Q: What is the target?

A: It is a MarR family winged helix-turn-helix transcriptional regulator from Akkermansia muciniphila, possibly just one domain of it.

Q: Here is the target sequence: MSKESVNIHVNNYCQLRDKQYAVYTEYARKHGLTTKELFILDIIYFAQDGCTQAGICERLSATKQTVSAAIKKFWKLGYLSFEESKTDRRIRLIRFTAAGKEYVERIIPLPRRRKTTPWRN

The starting binder is this nanobody: EVQLQASGGGLVQAGGSLRLSCAASGSIDDIFLMAWYRQSPGKERELVAKSDRVGTDYADSVKGRFTISNDAAKNTVDLQMNSLKPEDTAVYYCNAEAFDDNNPRYGYSQVWGQGTQVTVSS

This is the structural model for those sequences.
């Protein structure tokens, strides 16, 4: 594969990635959110056993400051609660309150709401 | 940083009542949970009651007898203890959990007040 061919493939991938991010950014903006805030809500929503701030940081490659600010914002809005982990009492698991779940289900995850129905067999 | 000051302990007869108070100061806007724990000699410290923005929770042994309440204007959390039993005799500790940007592993920390003795005589 030539250097020109590799550069074309890398450029096409980057353009596709940028278009996908722009879609998420526009959707987040319509709901009064940053793109990272939207992704943070999505992670919390689908975390079956809850999640930690550290886990969110790792998954998004986001700074601790960015994630902490979003968590504190959503907590102040009444959307989040914290549960002590059964395996380590020093760990707090982030979960939605009833109000938070109602809020996030009106807004995210848009891509998963457009997925085909599970019965299409 | 958050500081906690607990008060209201004392001696009371079985069937009586007592009210504990915990005043928070410092970075109180970062507190997301306040709780009361107790510890009897020779036993582990146990949760008695906790309160956050979404509700309250109680140990089974105190349900219906104890009530935790918040006073946002005073930044206090109180524990009203009714129908006291000798088994409620313990040192009671106020606890808060607060966001802590300097704790990179958990993002929060616990703060403990000094204990206040509650003694229930038969």
């Amino acid at each position: 594969m030539s250097k020109e061919s590799v550069n074309i493939h890398v450029n096409n991938y980057c353009q596709l990635r940028d278009k996908q991010y722009a879609v998420y950014t526009e959707y987040a903006r319509k709901h009064g959110l940053t793109t990272k805030e939207l992704f943070i809500l999505d992670i919390i929503y689908f975390a079956q056993d809850g999640c930690t701030q550290a886990g969110i940081c790792e998954r998004l490659s986001a700074t601790k400051q960015t994630v902490s600010a979003a968590i504190k914002k959503f907590w102040k809005l009444g959307y989040l609660s914290f549960e002590e982990s059964k395996t380590d009492r020093r760990i707090r698991l982030i979960r939605f309150t009833a109000a938070g779940k109602e809020y996030v289900e009106r807004i995210i995850p848009l891509p998963r709401r457009r997925k085909t129905t599970p019965w299409r067999n | 940083e958050v500081q906690l000051q607990a008060s209201g302990g004392g001696l009371v007869q079985a069937g009586g009542s007592l009210r504990l108070s915990c005043a928070a100061s410092g970075s109180i806007d970062d507190i997301f949970l306040m709780a009361w724990y107790r510890q009897s000699p020779g036993k582990e410290r146990e949760l008695v009651a906790k309160s956050d923005r979404v509700g309250t929770d109680y140990a089974d042994s105190v349900k219906g007898r104890f009530t935790i309440s918040n006073d946002a204007a005073k930044n206090t959390v109180d524990l009203q203890m009714n129908s006291l039993k000798p088994e409620d005799t313990a040192v009671y500790y106020c606890n808060a959990e607060a966001f802590d940007d300097n704790n990179p592993r958990y993002g929060y920390s616990q703060v403990w007040g000094q204990g206040t003795q509650v003694t229930v005589s038969s």

Where does it sit, numbering each chain sequentially?

A: All structures and outcomes here are computed predictions, not measurements. The site spans a helix, neighbouring strands and a loop. The binder's Phe32 and Phe99 cover the target's Trp75 and Phe82, with binder Arg53 alongside. Binder Asp30 and Glu97 form salt bridges with target Lys72 and Arg92, while binder Tyr106 and Tyr108 meet the target loop around Arg90.

Q: What happens with phenylalanine 32 to isoleucine and phenylalanine 99 to alanine?

A: This candidate is inferior by the score. The original rings, in CDR1 and CDR3, both rest on target Trp75 and Phe82. Smaller side chains probably cover that aromatic patch poorly, although no reliable pose emerges to show it.

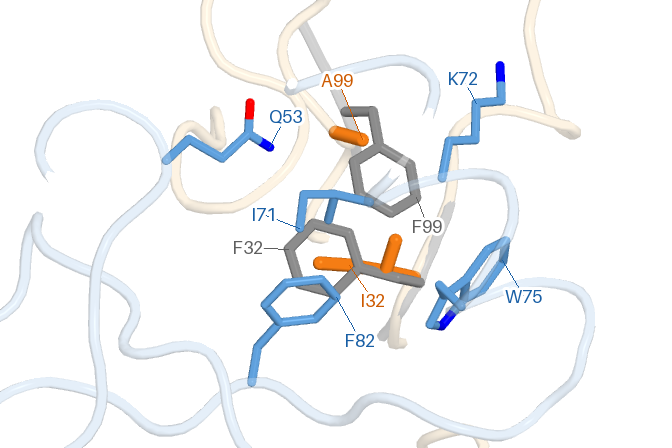
Phenylalanine 32 to isoleucine and phenylalanine 99 to alanine are overlaid on the parent's pose near target Trp75 and Phe82, with old side chains gray, new ones orange and target residues blue. Only one of the repeated predictions is pictured each time, with dashes for its possible hydrogen bonds; a bond that most other predictions lack is treated as absent in the text.

Q: And phenylalanine 32 to arginine with phenylalanine 99 to isoleucine?

A: It comes out behind in the prediction, so the parent sequence stays. Its placement is uncertain, but the loss of both aromatic rings is again a plausible cause.

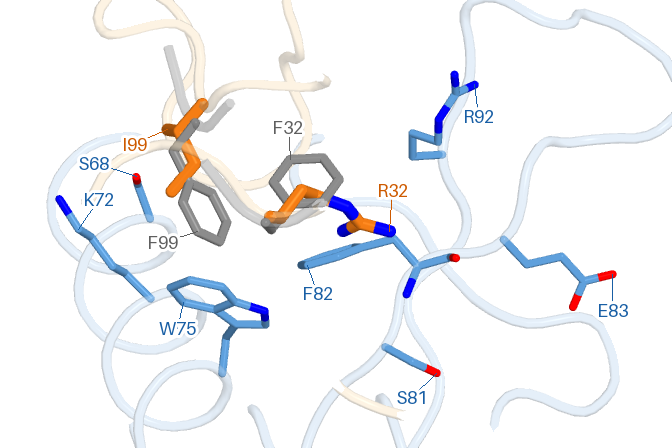
Phenylalanine 32 to arginine and phenylalanine 99 to isoleucine are overlaid on the parent's pose near target Trp75 and Phe82.

Q: What about tyrosine 108 to tryptophan?

A: That is superior by the score and joins the parent sequence. In CDR3, tyrosine hydrogen-bonds to the backbone of target Arg90 and Ile91 and lies against Arg92. Tryptophan gives up the Ile91 bond but lies against both arginines, which its broader ring may suit better.

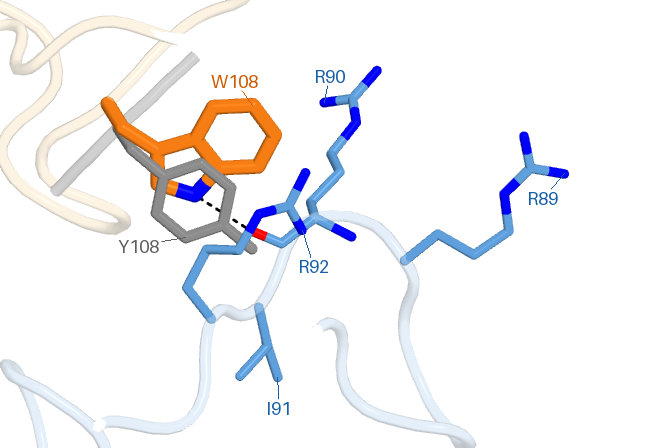
Tyrosine 108 to tryptophan is shown beside target Arg90, Ile91 and Arg92.

Q: How does arginine 53 to tyrosine fare with valine 54 to threonine?

A: It falls far behind in the prediction. In the parent's CDR2, Arg53 rests on target Trp75 and hydrogen-bonds to its backbone, while Val54 only grazes target Ser81. Losing the arginine seems the likelier problem, but the candidate cannot be placed reliably.

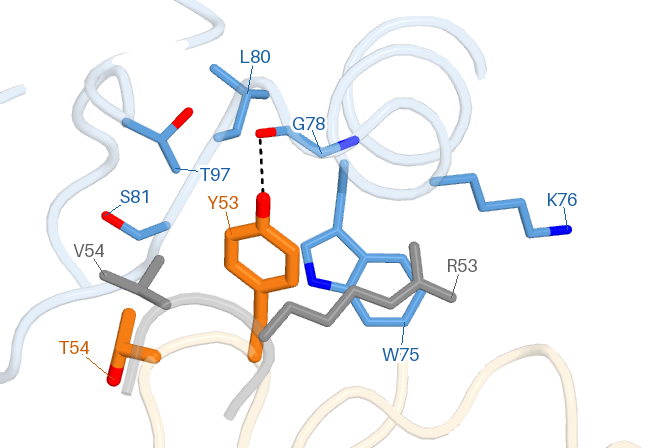
Arginine 53 to tyrosine and valine 54 to threonine appear near target Trp75 and Ser81.

Q: And valine 54 to arginine with proline 104 to valine?

A: This pair comes out far ahead, and both substitutions carry forward. Binder Arg54 reaches across target Ser81 and Glu83, whose negative charge may favor it. Neighbouring Arg53 gains a hydrogen bond to the backbone of target Leu80 and contact with target Thr97. In CDR3, Val104 merely brushes target Lys64, where proline sits more closely. The contacts point to Arg54, without isolating it.

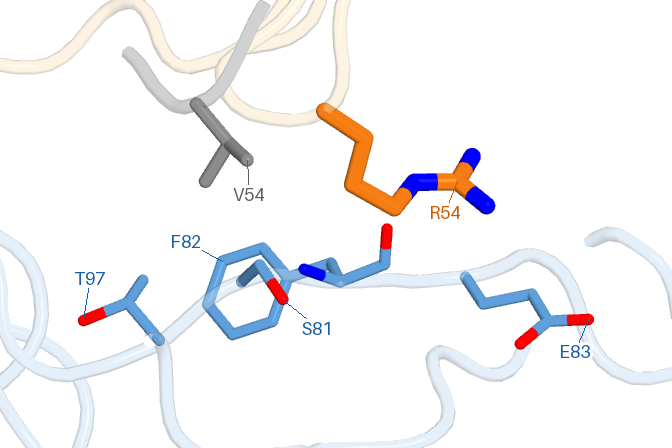
Valine 54 to arginine is shown with target Ser81, Phe82 and Glu83.

Q: What of aspartate 29 to asparagine with glutamate 97 to glutamine?

A: By the score, it is far inferior. Binder position 29, in CDR1, hardly meets the target either way, while position 97, in CDR3, trades its salt bridge with target Arg92 for a hydrogen bond. Both substitutions remove negative charge near a basic surface, which may explain the drop.

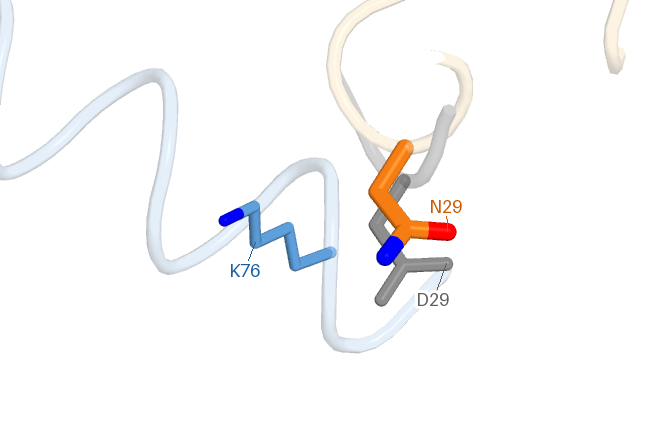
Aspartate 29 to asparagine appears near target Lys76.

Q: How about arginine 54 to valine with tryptophan 108 to tyrosine?

A: Restoring these starting residues puts the candidate far behind. Binder Val54 loses target Glu83, and binder Arg53 loses target Leu80 and Thr97. Tyr108 keeps the tryptophan's contacts and adds a hydrogen bond to target Arg92, so the visible losses lie mostly around CDR2. The remaining Val104 does not sustain the gains alone.

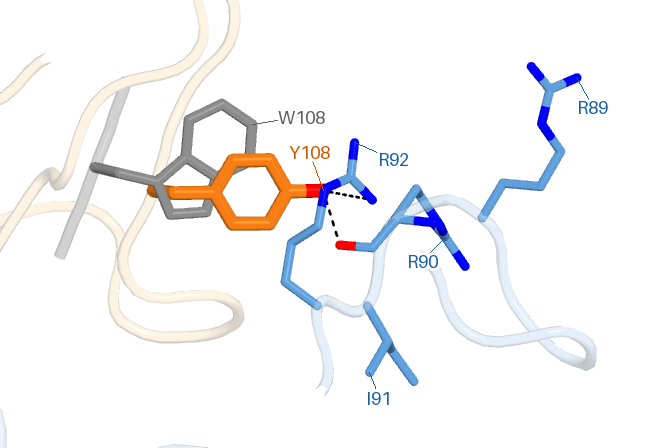
Tryptophan 108 to tyrosine is shown beside target Arg90 and Arg92.

Q: And tyrosine 106 to phenylalanine with tryptophan 108 to phenylalanine?

A: The result is far inferior by the score. The parent's rings cover target Arg90, Ile91 and Arg92, whereas this candidate has no dependable pose. Ring size or hydrogen-bonding groups may matter beyond aromatic character.

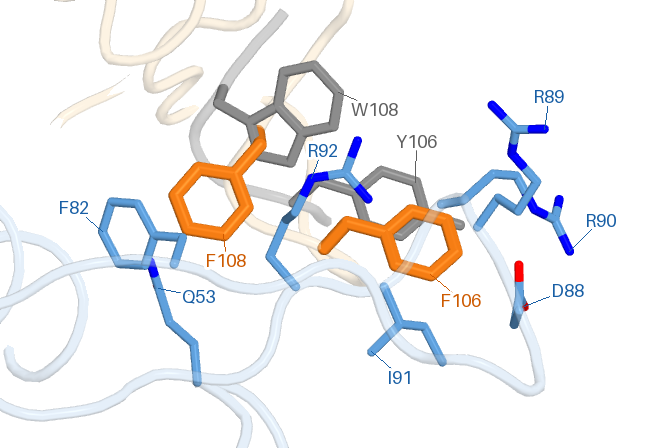
Tyrosine 106 to phenylalanine and tryptophan 108 to phenylalanine appear near target Arg90, Ile91 and Arg92.

Q: What does arginine 105 to glutamate do with glycine 107 to serine?

A: It comes out ahead and becomes the parent sequence. In CDR3, Ser107 hydrogen-bonds to target Gln53, where glycine only skims target Ser68, and the backbone of Val104 gains a hydrogen bond to target Lys64. Binder position 105 scarcely contacts that lysine before or after, though reversing its charge may ease repulsion. Either substitution could contribute.

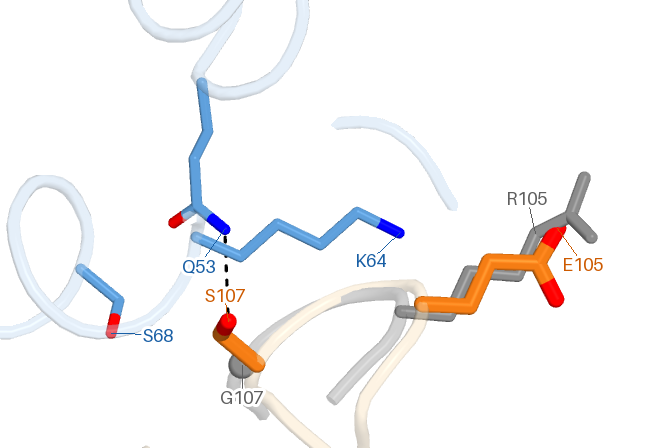
Arginine 105 to glutamate and glycine 107 to serine are shown with target Gln53, Lys64 and Ser68.

Q: What about glutamate 97 to glutamine alone?

A: It is about level by the score and is not kept. The salt bridge with target Arg92 again becomes a hydrogen bond, while binder Asp30 gains a bridge to target Lys72, perhaps compensating. This casts suspicion on aspartate 29 to asparagine in the earlier pair, although the parent sequences differ.

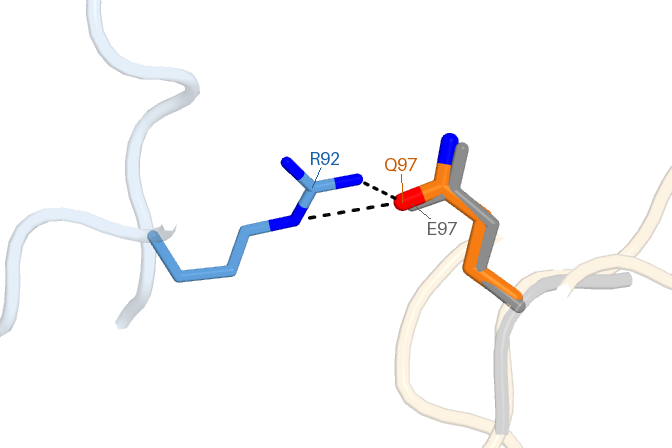
Glutamate 97 to glutamine appears beside target Arg92.

Q: And arginine 53 to leucine?

A: The prediction puts it far behind. Leucine still rests on target Trp75, but loses target Thr97 and the hydrogen bonds to the backbone of Trp75 and Leu80. This spot seems to need arginine's reach and hydrogen-bond donors.

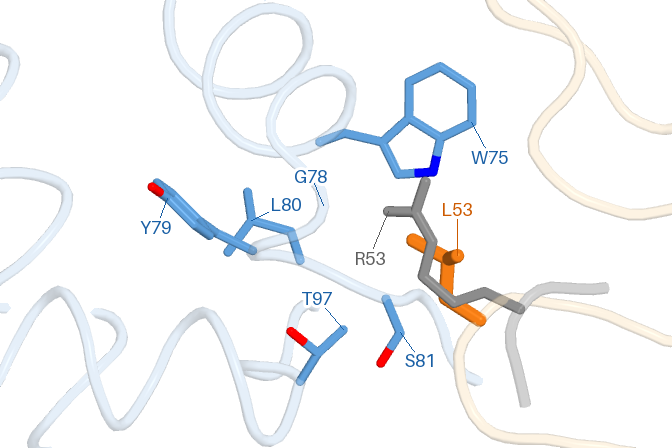
Arginine 53 to leucine is shown with target Trp75, Leu80 and Thr97.

Q: How does arginine 53 to tryptophan fare with serine 107 to arginine?

A: It is far inferior by the score. Both original side chains hydrogen-bond to the target, and their replacements probably cannot match that geometry. With the pose uncertain, the contacts cannot apportion blame.

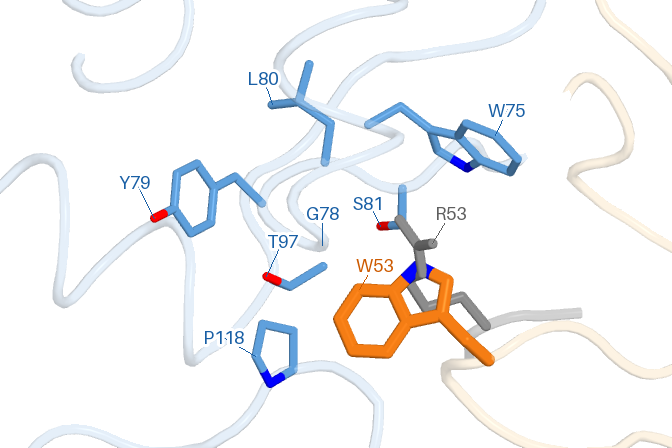
Arginine 53 to tryptophan appears near target Trp75 and Leu80.

Q: And glutamate 97 to glutamine with tyrosine 106 to isoleucine?

A: This candidate lands far behind. Since Gln97 alone changes little in the same parent, Ile106 is the likely cause. No trustworthy pose results, but a short branched side chain may poorly replace the ring against target Arg90 and Ile91.

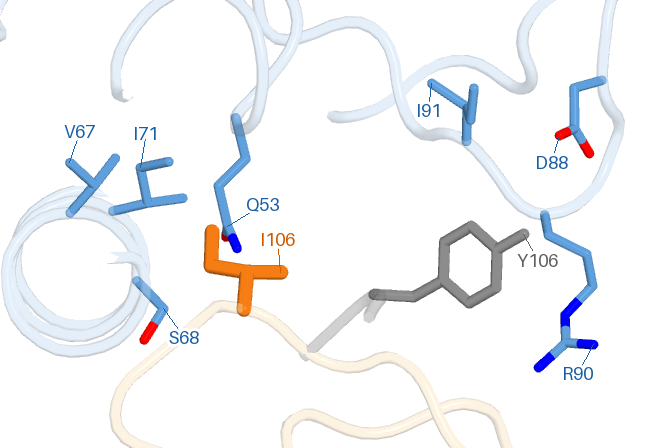
Tyrosine 106 to isoleucine is overlaid on the parent's pose near target Arg90 and Ile91.

Q: What of glutamate 97 to aspartate with phenylalanine 99 to leucine?

A: By the score, the pair is far inferior. Yet binder Asp97 still bridges to target Arg92, and Leu99 still meets target Lys72, Trp75 and Phe82. The contacts do not explain this result.

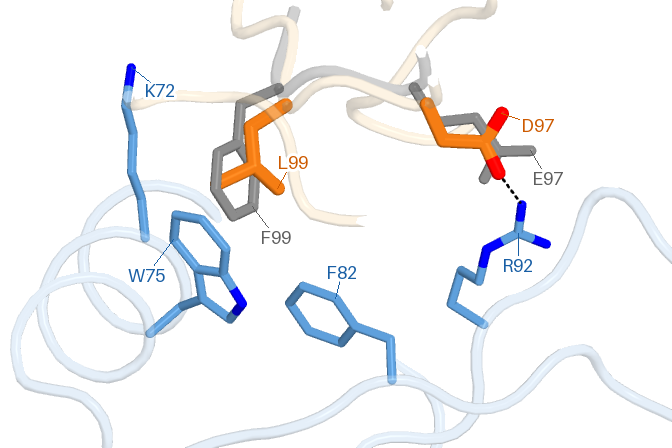
Glutamate 97 to aspartate and phenylalanine 99 to leucine are shown with target Trp75, Phe82 and Arg92.

Q: How about aspartate 101 to glutamine?

A: It comes out behind. In the parent's CDR3, Asp101 forms a salt bridge with target Lys72, whereas neutral glutamine finds no lasting partner. Binder Asp30 picks up that lysine, apparently without making up the loss.

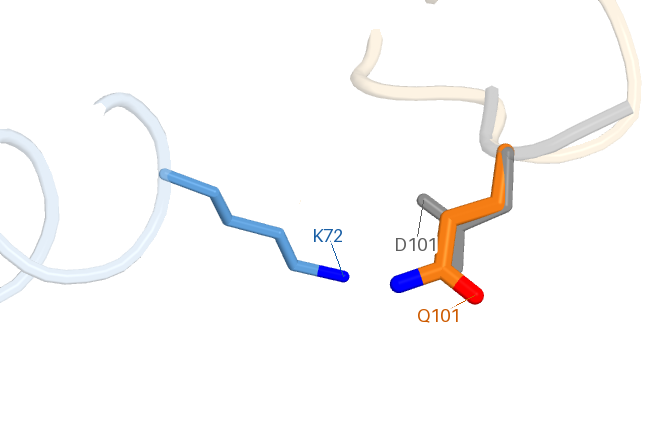
Aspartate 101 to glutamine appears beside target Lys72.

Q: And aspartate 101 to tyrosine with serine 107 to arginine?

A: That candidate is far inferior by the score. It replaces the partners of target Lys72 and Gln53, and its placement is unresolved. Making CDR3 more positive beside a basic surface plausibly hurts too.

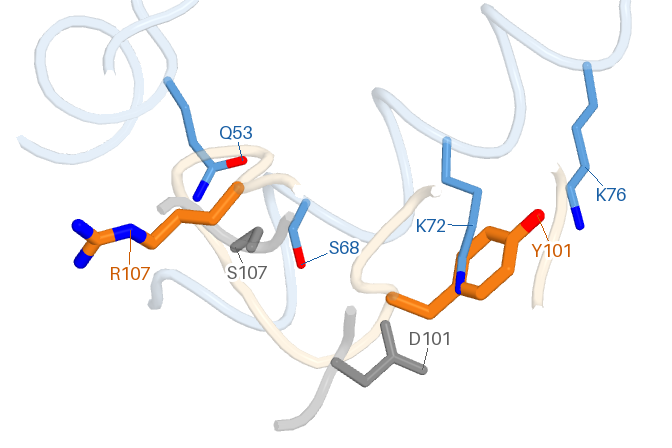
Aspartate 101 to tyrosine and serine 107 to arginine are overlaid on the parent's pose near target Gln53 and Lys72.

Q: Which design is best overall?

A: It carries valine 54 to arginine, proline 104 to valine, arginine 105 to glutamate, glycine 107 to serine and tyrosine 108 to tryptophan. It comes out far ahead of the start, with a confidently predicted interface.

Its sequence is: EVQLQASGGGLVQAGGSLRLSCAASGSIDDIFLMAWYRQSPGKERELVAKSDRRGTDYADSVKGRFTISNDAAKNTVDLQMNSLKPEDTAVYYCNAEAFDDNNVEYSWSQVWGQGTQVTVSS

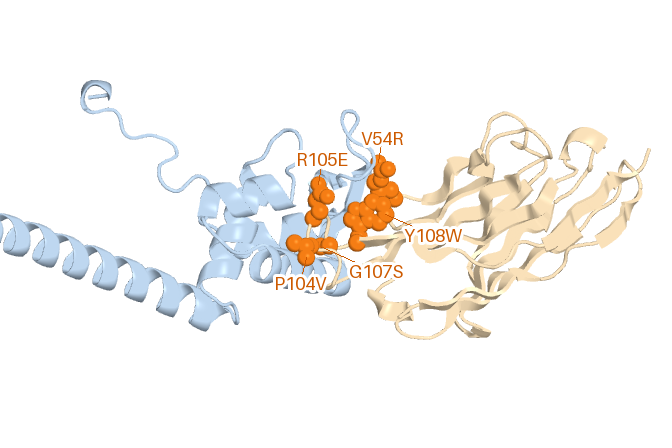
The final complex shows the target in pale blue, the binder in pale orange and the substituted side chains as orange spheres.

Q: What does this target want from a binder?

A: The predictions favor aromatic rings in two places: binder Phe32 and Phe99 over target Trp75 and Phe82, and binder Tyr106 and Trp108 against target Arg90 to Arg92. In CDR2, they favor Arg53 for hydrogen bonds to the target backbone and probably Arg54 near target Glu83. Binder Asp30 and Asp101 complement target Lys76 and Lys72, and small, polar Ser107 appears to suit target Gln53. Binder Glu97 tolerates glutamine as a lone substitution.

They disfavor shrinking the rings, replacing binder Arg53 and removing the charge of Asp101. Arginine at binder position 107 also looks unpromising, though that evidence, like much of the evidence on the rings, comes from paired substitutions.